Side-chain replacements in a minibinder against a cupin type-2 domain protein

The target is a cupin type-2 domain-containing protein from a marine metagenome, possibly just one domain of it: MTEPKDLPYTIRGRELIARTDGLKVQILTLAAGEEIPWHSHTIIDDDFFCMEGPMIIETRRPGGAQQLKPGQTFKVPSGQPHRVTGVVGGSCRFLLVQGIGEHDWVPE

The starting minibinder has 63 residues: NRLDLERRLAQIEKEARLILAKAKREAGIDNPYVSPDQKEAFDKFAASVLESVRKRYEEEAAQ

The predicted pose of the binder on its target:
Amino acid sequence: MTEPKDLPYTIRGRELIARTDGLKVQILTLAAGEEIPWHSHTIIDDDFFCMEGPMIIETRRPGGAQQLKPGQTFKVPSGQPHRVTGVVGGSCRFLLVQGIGEHDWVPE
Amino acid sequence: NRLDLERRLAQIEKEARLILAKAKREAGIDNPYVSPDQKEAFDKFAASVLESVRKRYEEEAAQ
Repeated sequence: MTEPKDLPYTIRGRELIARTDGLKVQILTLAAGEEIPWHSHTIIDDDFFCMEGPMIIETRRPGGAQQLKPGQTFKVPSGQPHRVTGVVGGSCRFLLVQGIGEHDWVPE
Repeated sequence: NRLDLERRLAQIEKEARLILAKAKREAGIDNPYVSPDQKEAFDKFAASVLESVRKRYEEEAAQ
């Protein structure tokens, strides 16, 4: 299982809640002006649960923008490019859940 | 065999449920200040995640 230790971005917080063969659960915190840049995963899906928002998940192929308030969720399937920000560059905090398979981080 | 597959799936689901319960606590959703709607939203999210885990494991086991 690959750990993304040298990601090409910095965010306020990344807390590992737990990791097993079946799931990896983290809490991510983006301070104002921070982002998770455009990327995709080859195998795993990303499941988002907004804790503090609003937050935006932008996608390509197909293109879109999903705004999440606290309690709202969105799944980005494997292979789909996406970018995560707070609304109007604000802060946000969310759970990120990833499943079975190799965990990679592919720049857009 | 079928019995071994069911035992492995049950163990994976058990571990996933424990992790999601921990996530609920760490996210502050067990907090009495959190609305019933947000608690329900988390429970639905967790159920969806568990279903995805079951489906993925069954796909891997069928290889």

The site is a sheet of target strands with a hydrophobic middle, including Leu23, Val25, Phe49, Met51, Leu95 and Val97. Around it lie polar residues such as Thr20, Asp47 and Lys75, and loops bearing Asp21, Gly71 and Ile100. The binder covers it with two helices joined by a loop.

All structures and binding effects here are computational predictions, not laboratory measurements. Each mutant is compared with the parent sequence, meaning the best design so far, and replacements are always in the binder.

1. Ala23→Phe + Tyr57→Phe is predicted to bind far worse. In helix 1, the small Ala23 only grazes the sheet, whereas phenylalanine reaches target Ile27, Met51 and Leu95. However, binder Lys22 and Glu26 both let go of target Ile17, and a backbone hydrogen bond goes with them, so the ring may be displacing the helix. New helix 2 contacts, including Phe57 against target Ile100, do not make up the difference.

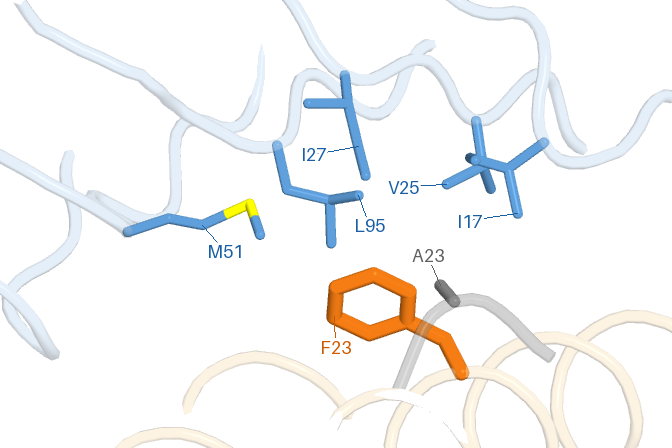
Ala23→Phe beside target Ile17, Val25, Ile27, Met51 and Leu95, with the old side chain gray, the new one orange and target residues blue. The close-ups each come from a single predicted structure, whose polar contacts are dashed; the text goes by what most predictions agree on, which may be fewer bonds.

2. Gln38→Leu + Tyr57→Leu is predicted to bind better and becomes the parent sequence. Both original helix 2 residues make only glancing contact. Now Leu38 rests on target Phe49 and Leu57 on target Ile100. Covering nonpolar surface at both ends of the helix plausibly helps, though the two contributions cannot be separated.

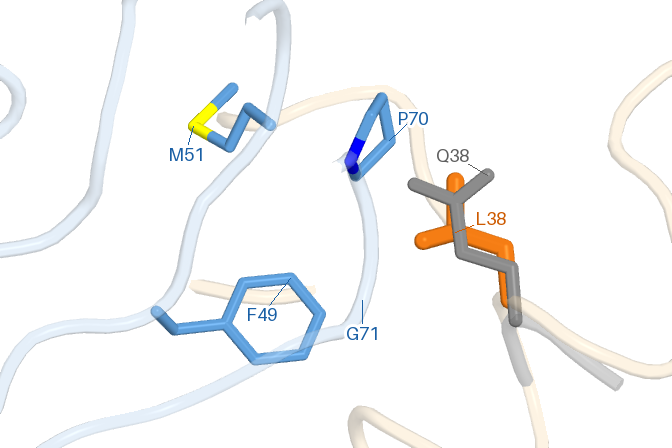
Gln38→Leu with target Phe49, Met51, Pro70 and Gly71.

3. With Ala16→Trp + Ile19→Lys + Ala27→Met, predicted binding is much worse. Lys19 keeps target Ala18 but gives up the isoleucine's contacts with Thr20 and Val25. Trp16 still meets target Leu23, while binder Leu20 and Val49 lose it, perhaps crowded away by the large ring. Met27 adds contacts with target Phe49 and Leu95 without rescuing the mutant.

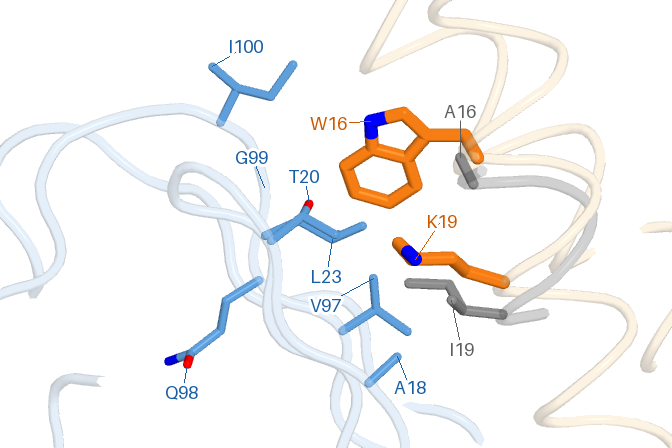
Ile19→Lys and Ala16→Trp near target Ala18, Thr20, Leu23, Val97 and Ile100.

4. Ile12→Phe + Leu38→Glu + Leu57→Phe is predicted to bind worse. Glu38 hardly reaches target Phe49 and Phe57 only brushes target Ile100, undoing the packing gained in mutant 2. A carboxylate is probably a poor partner for that aromatic patch. Binder position 12 also switches from target Asp21 to Ile100, and binder Leu20 loses target Leu23.

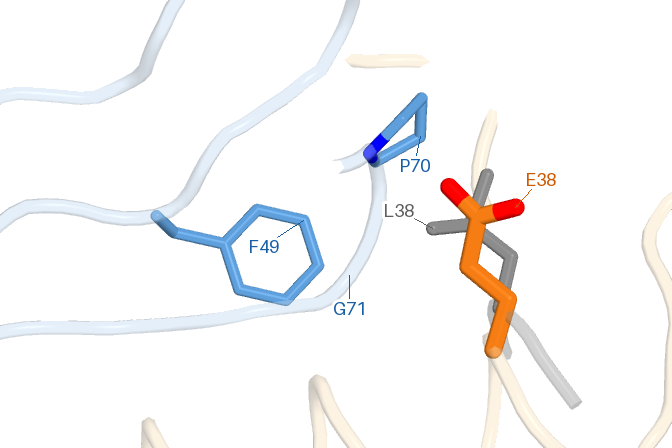
Leu38→Glu with target Phe49, Pro70 and Gly71.

5. Phe45→Lys + Val49→Ser makes predicted binding far worse. In the parent sequence, Phe45 spreads from helix 2 across target Asp47, Phe48, Phe49, Thr73 and Val97, while Val49 touches target Leu23, Asp47 and Val97. The mutant cannot be placed reliably on the target, likely because a charged and a small polar side chain cannot stand in for this hydrophobic core.

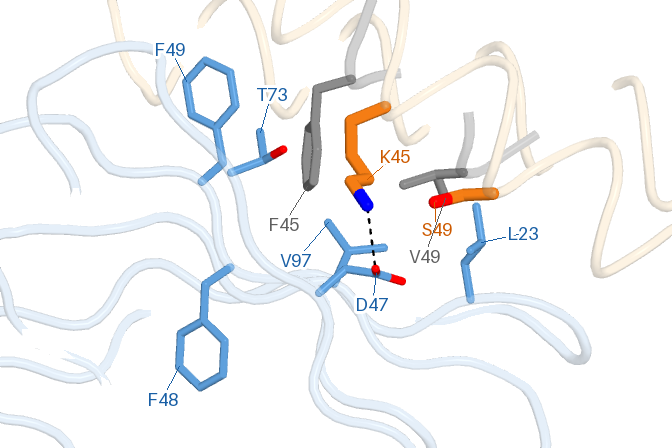
Phe45→Lys and Val49→Ser with target Leu23, Asp47, Phe48, Phe49, Thr73 and Val97.

6. Leu20→Ser + Ala23→Gly + Glu26→Lys is predicted to bind much worse. Lys26 gains a salt bridge to target Glu15 and a backbone hydrogen bond with target Arg93. Yet Ser20 has no lasting contact, and target Leu23 loses binder positions 16, 20 and 49. The lost packing probably outweighs the polar gains, and serine and glycine may also weaken the helix.

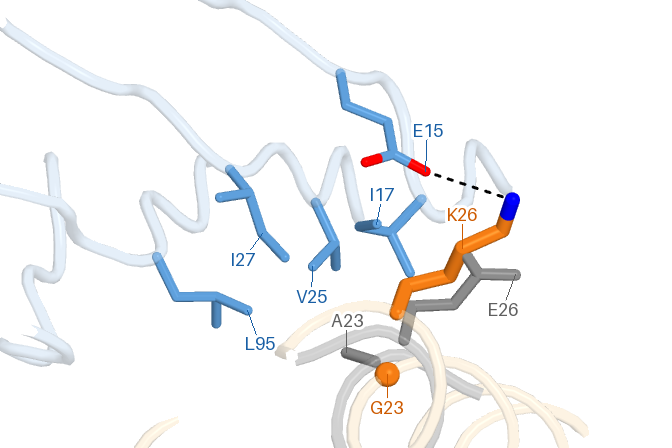
Glu26→Lys and Ala23→Gly near target Glu15, Ile17, Val25, Ile27 and Leu95.

7. For Ser35→Gly + Phe45→Glu + Glu59→Asp, the prediction is far worse binding. No dependable bound arrangement emerges. Neither binder Ser35, in the loop, nor Glu59 has a stable target contact to lose, so suspicion falls on putting a charge where the Phe45 ring lies, although that replacement is not tested alone.

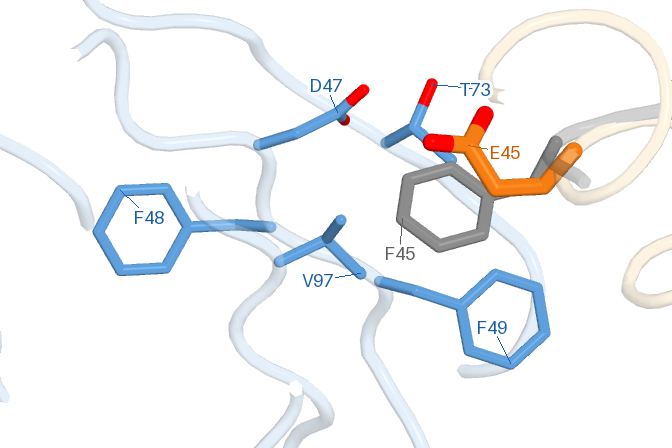
Phe45→Glu with target Asp47, Phe48, Phe49, Thr73 and Val97.

8. Lys22→Phe + Ala41→Val is predicted to bind worse. Phe22 still leans on target Ile17, but its ring cannot supply the lysine's hydrogen bond to that residue's backbone. Val41 sits against target Gly71 just as alanine does. The missing hydrogen bond is the visible suspect, though extra bulk against the target loop could also matter.

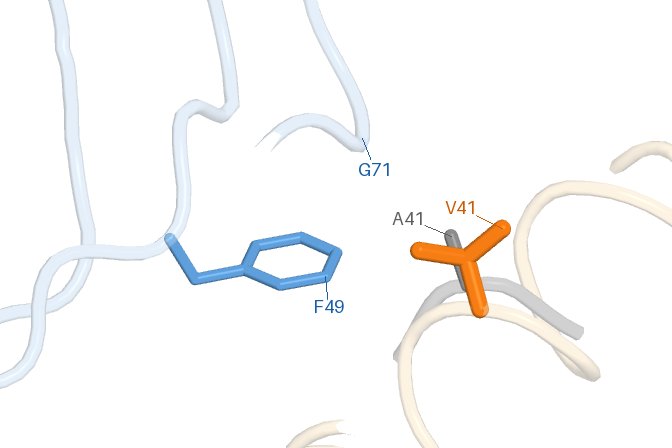
Ala41→Val beside target Phe49 and Gly71.

9. Predicted binding is worse for Ile19→Trp + Glu26→Gln + Ala41→Lys. Trp19 trades target Thr20 for Leu23, which binder Ala16 and Leu20 no longer reach. Gln26 loosens from target Ile17, the binder's loop residue Ile29 leaves target Phe49, and Lys41 stays on target Gly71. Such scattered losses suggest that helix 1 shifts, possibly to accommodate the tryptophan.

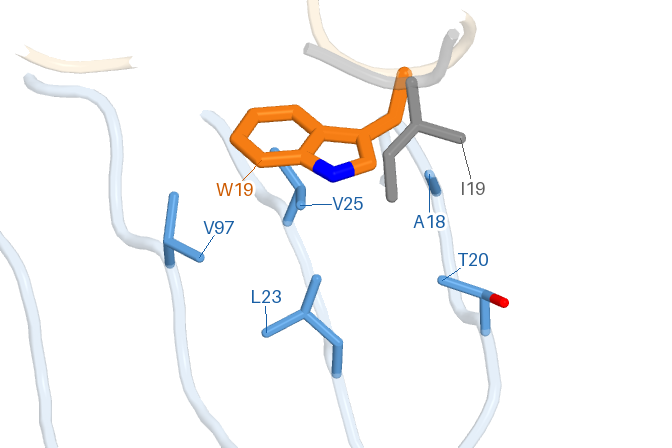
Ile19→Trp with target Ala18, Thr20, Leu23, Val25 and Val97.

10. Phe42→Val + Val49→Arg is predicted to bind far worse. The shorter Val42 keeps target Phe49 but loses Leu95. Arg49 forms a salt bridge with target Asp47, but it leaves target Leu23 and brings its positive charge close to target Lys75. Thinner core packing and repulsion may together cost more than the ion pair returns.

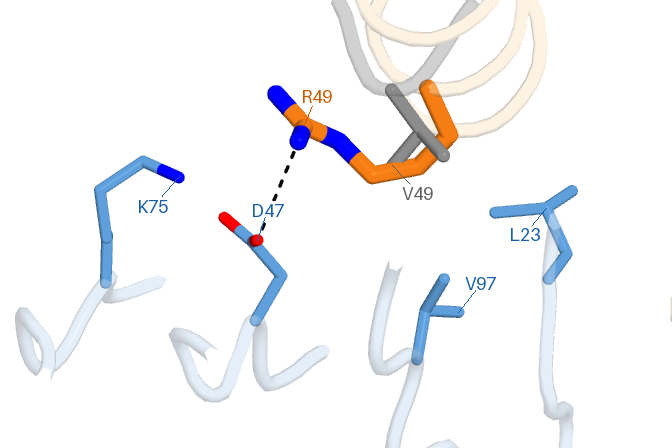
Val49→Arg near target Leu23, Asp47, Lys75 and Val97.

11. Ile12→Leu + Ile19→Asp + Phe45→Tyr leaves predicted binding about the same, so the parent sequence stays. Leu12 keeps the contact with target Asp21. Asp19 loses target Val25 but hydrogen bonds to Thr20. Tyr45 preserves the ring's contacts and adds a hydrogen bond to the backbone of target Asp47, while binder Ser52 gains one to target Lys75. These polar gains may offset the lost packing.

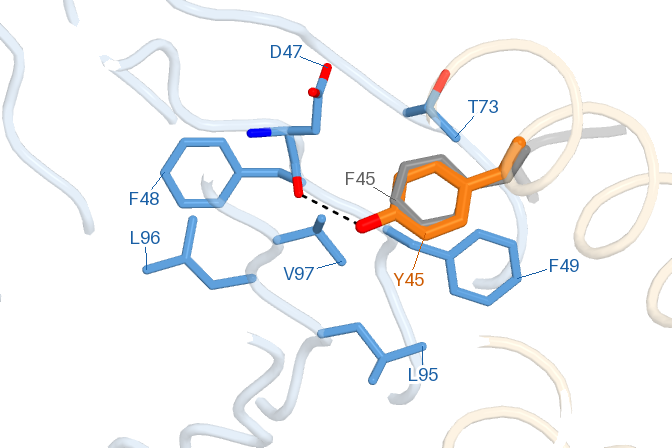
Phe45→Tyr among target Asp47, Phe48, Phe49, Thr73, Leu95 and Val97.

12. Ala16→Tyr + Ala23→Ile is predicted to bind much worse. Ile23 presses on target Ile17, Val25 and Leu95, which alanine only skims, and Tyr16 remains on target Leu23. Elsewhere, binder Leu20 and Val49 lose target Leu23, and binder Ile29 loses target Phe49. As in mutants 1 and 3, enlarging these alanines seems to prop the binder away from other contacts.

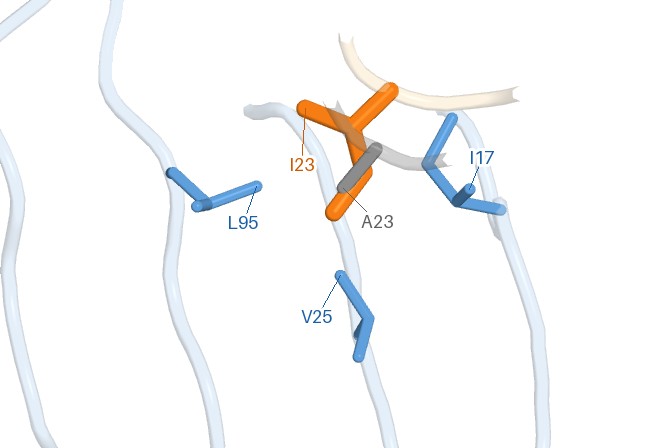
Ala23→Ile with target Ile17, Val25 and Leu95.

13. Ile12→Leu + Glu15→Leu + Ile19→Ala gives worse predicted binding. Ala19 is left with only faint contacts where isoleucine covers target Ala18, Thr20 and Val25, and binder Val53 loses target Leu23. Leu15 picks up target Thr20, and Leu12 stays on target Asp21. Unlike aspartate, alanine offers no side-chain hydrogen bond in exchange for lost packing, which may explain the decline.

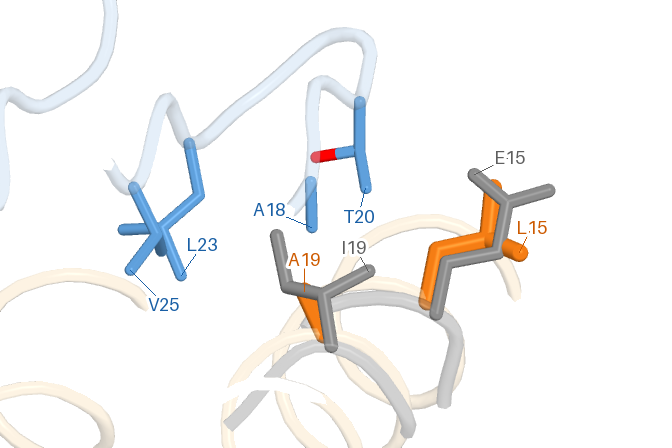
Ile19→Ala and Glu15→Leu near target Ala18, Thr20, Leu23 and Val25.

14. Glu26→Gln + Phe42→Trp + Leu57→Val is predicted to bind about as well as the parent sequence and is not kept. Gln26 holds on to target Ile17 and hydrogen bonds to target Glu15. Trp42 spans target Phe49 and Leu95 as phenylalanine does, while Val57 scarcely reaches target Ile100. Small gains and losses may cancel.

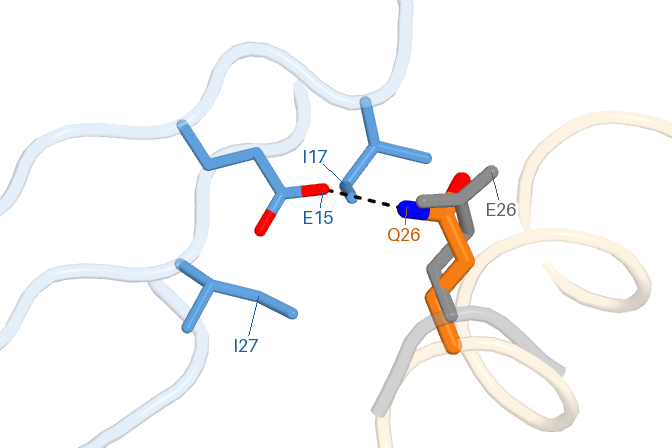
Glu26→Gln with target Glu15, Ile17 and Ile27.

15. Leu5→Phe + Ile12→Lys + Leu38→Met is predicted to bind better, and all three replacements enter the parent sequence. Lys12 turns a simple contact with target Asp21 into a salt bridge. The long, flexible Met38 keeps target Phe49 and extends to Pro70 and Gly71. Either could account for the gain, while Phe5 has no persistent target contact. The improvement comes despite binder Glu15 nearing the like-charged target Asp21, binder Ala16 and Leu20 losing target Leu23, and binder Val49 losing target Asp47.

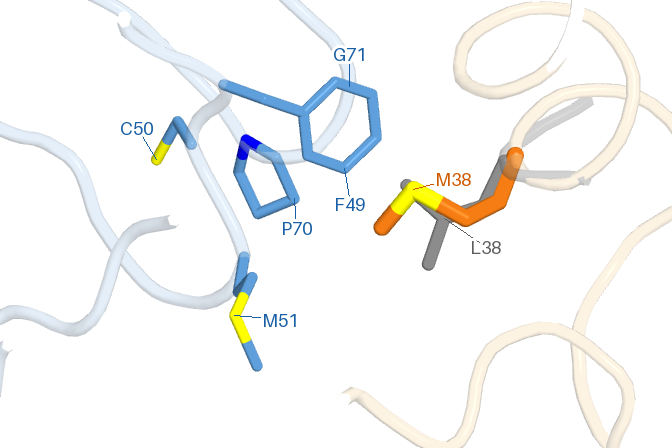
Leu38→Met beside target Phe49, Cys50, Met51, Pro70 and Gly71.

16. With Lys12→Leu + Phe45→Tyr, predicted binding is essentially unchanged, and the parent sequence is retained. Leu12 touches target Asp21 without a salt bridge, but binder Glu15 no longer sits close to that charge. Tyr45 again hydrogen bonds to the backbone of target Asp47. Either the salt bridge is worth little or these changes compensate for it.

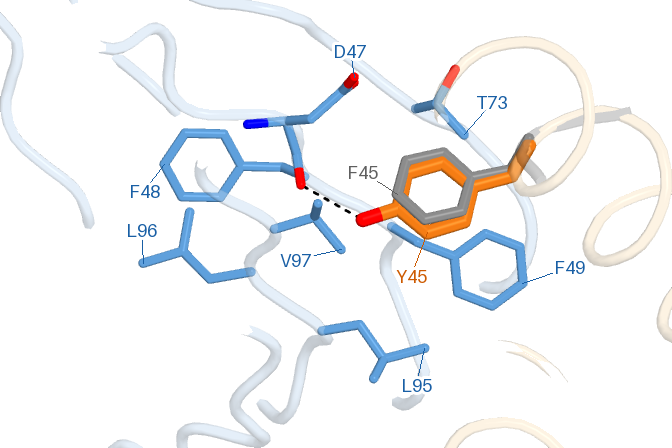
Phe45→Tyr with target Asp47, Phe48, Phe49, Thr73, Leu95 and Val97.

17. Asn31→Thr + Glu51→Arg + Lys55→Glu is predicted to bind about the same and is not carried forward. These loop and helix 2 positions have no consistent target contact before or after, which probably explains why even two charge reversals matter so little.

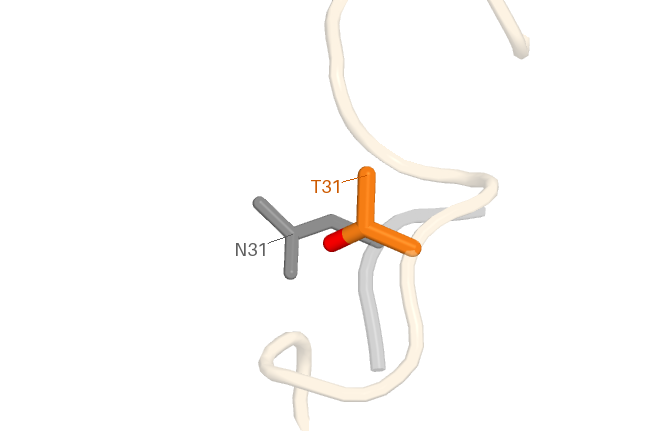
Asn31→Thr, with no target residue near enough to draw.

The best design overall is mutant 15, which is predicted to bind better than the start and has a confidently modelled interface. It carries Leu5→Phe + Ile12→Lys + Gln38→Met + Tyr57→Leu: NRLDFERRLAQKEKEARLILAKAKREAGIDNPYVSPDMKEAFDKFAASVLESVRKRLEEEAAQ

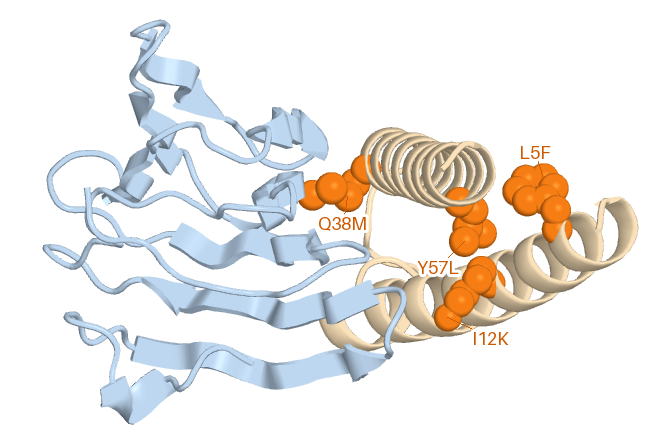
The final complex, with the target pale blue, the binder pale orange and side chains that differ from the start as orange spheres.

For this target, the predictions favor a hydrophobic helix 2 face built on aromatic rings at binder positions 42 and 45 and a compact nonpolar residue at 49. Trp42 and Tyr45 appear tolerated. Toward the ends of that helix, they favor methionine or leucine at 38, against target Phe49, and leucine at 57, against target Ile100.

On binder helix 1, they favor alanine at 16 and 23, and Lys22 bonded to the backbone of target Ile17. Position 19 suits isoleucine, or possibly a hydrogen-bonding aspartate, and position 12 accepts lysine or leucine beside target Asp21.

Since every mutant combines replacements, these preferences are inferences. They argue against charge at binder positions 45 or 49, shrinking 42, and bulk at 16 or 23, where a larger side chain tends to come with lost contacts elsewhere.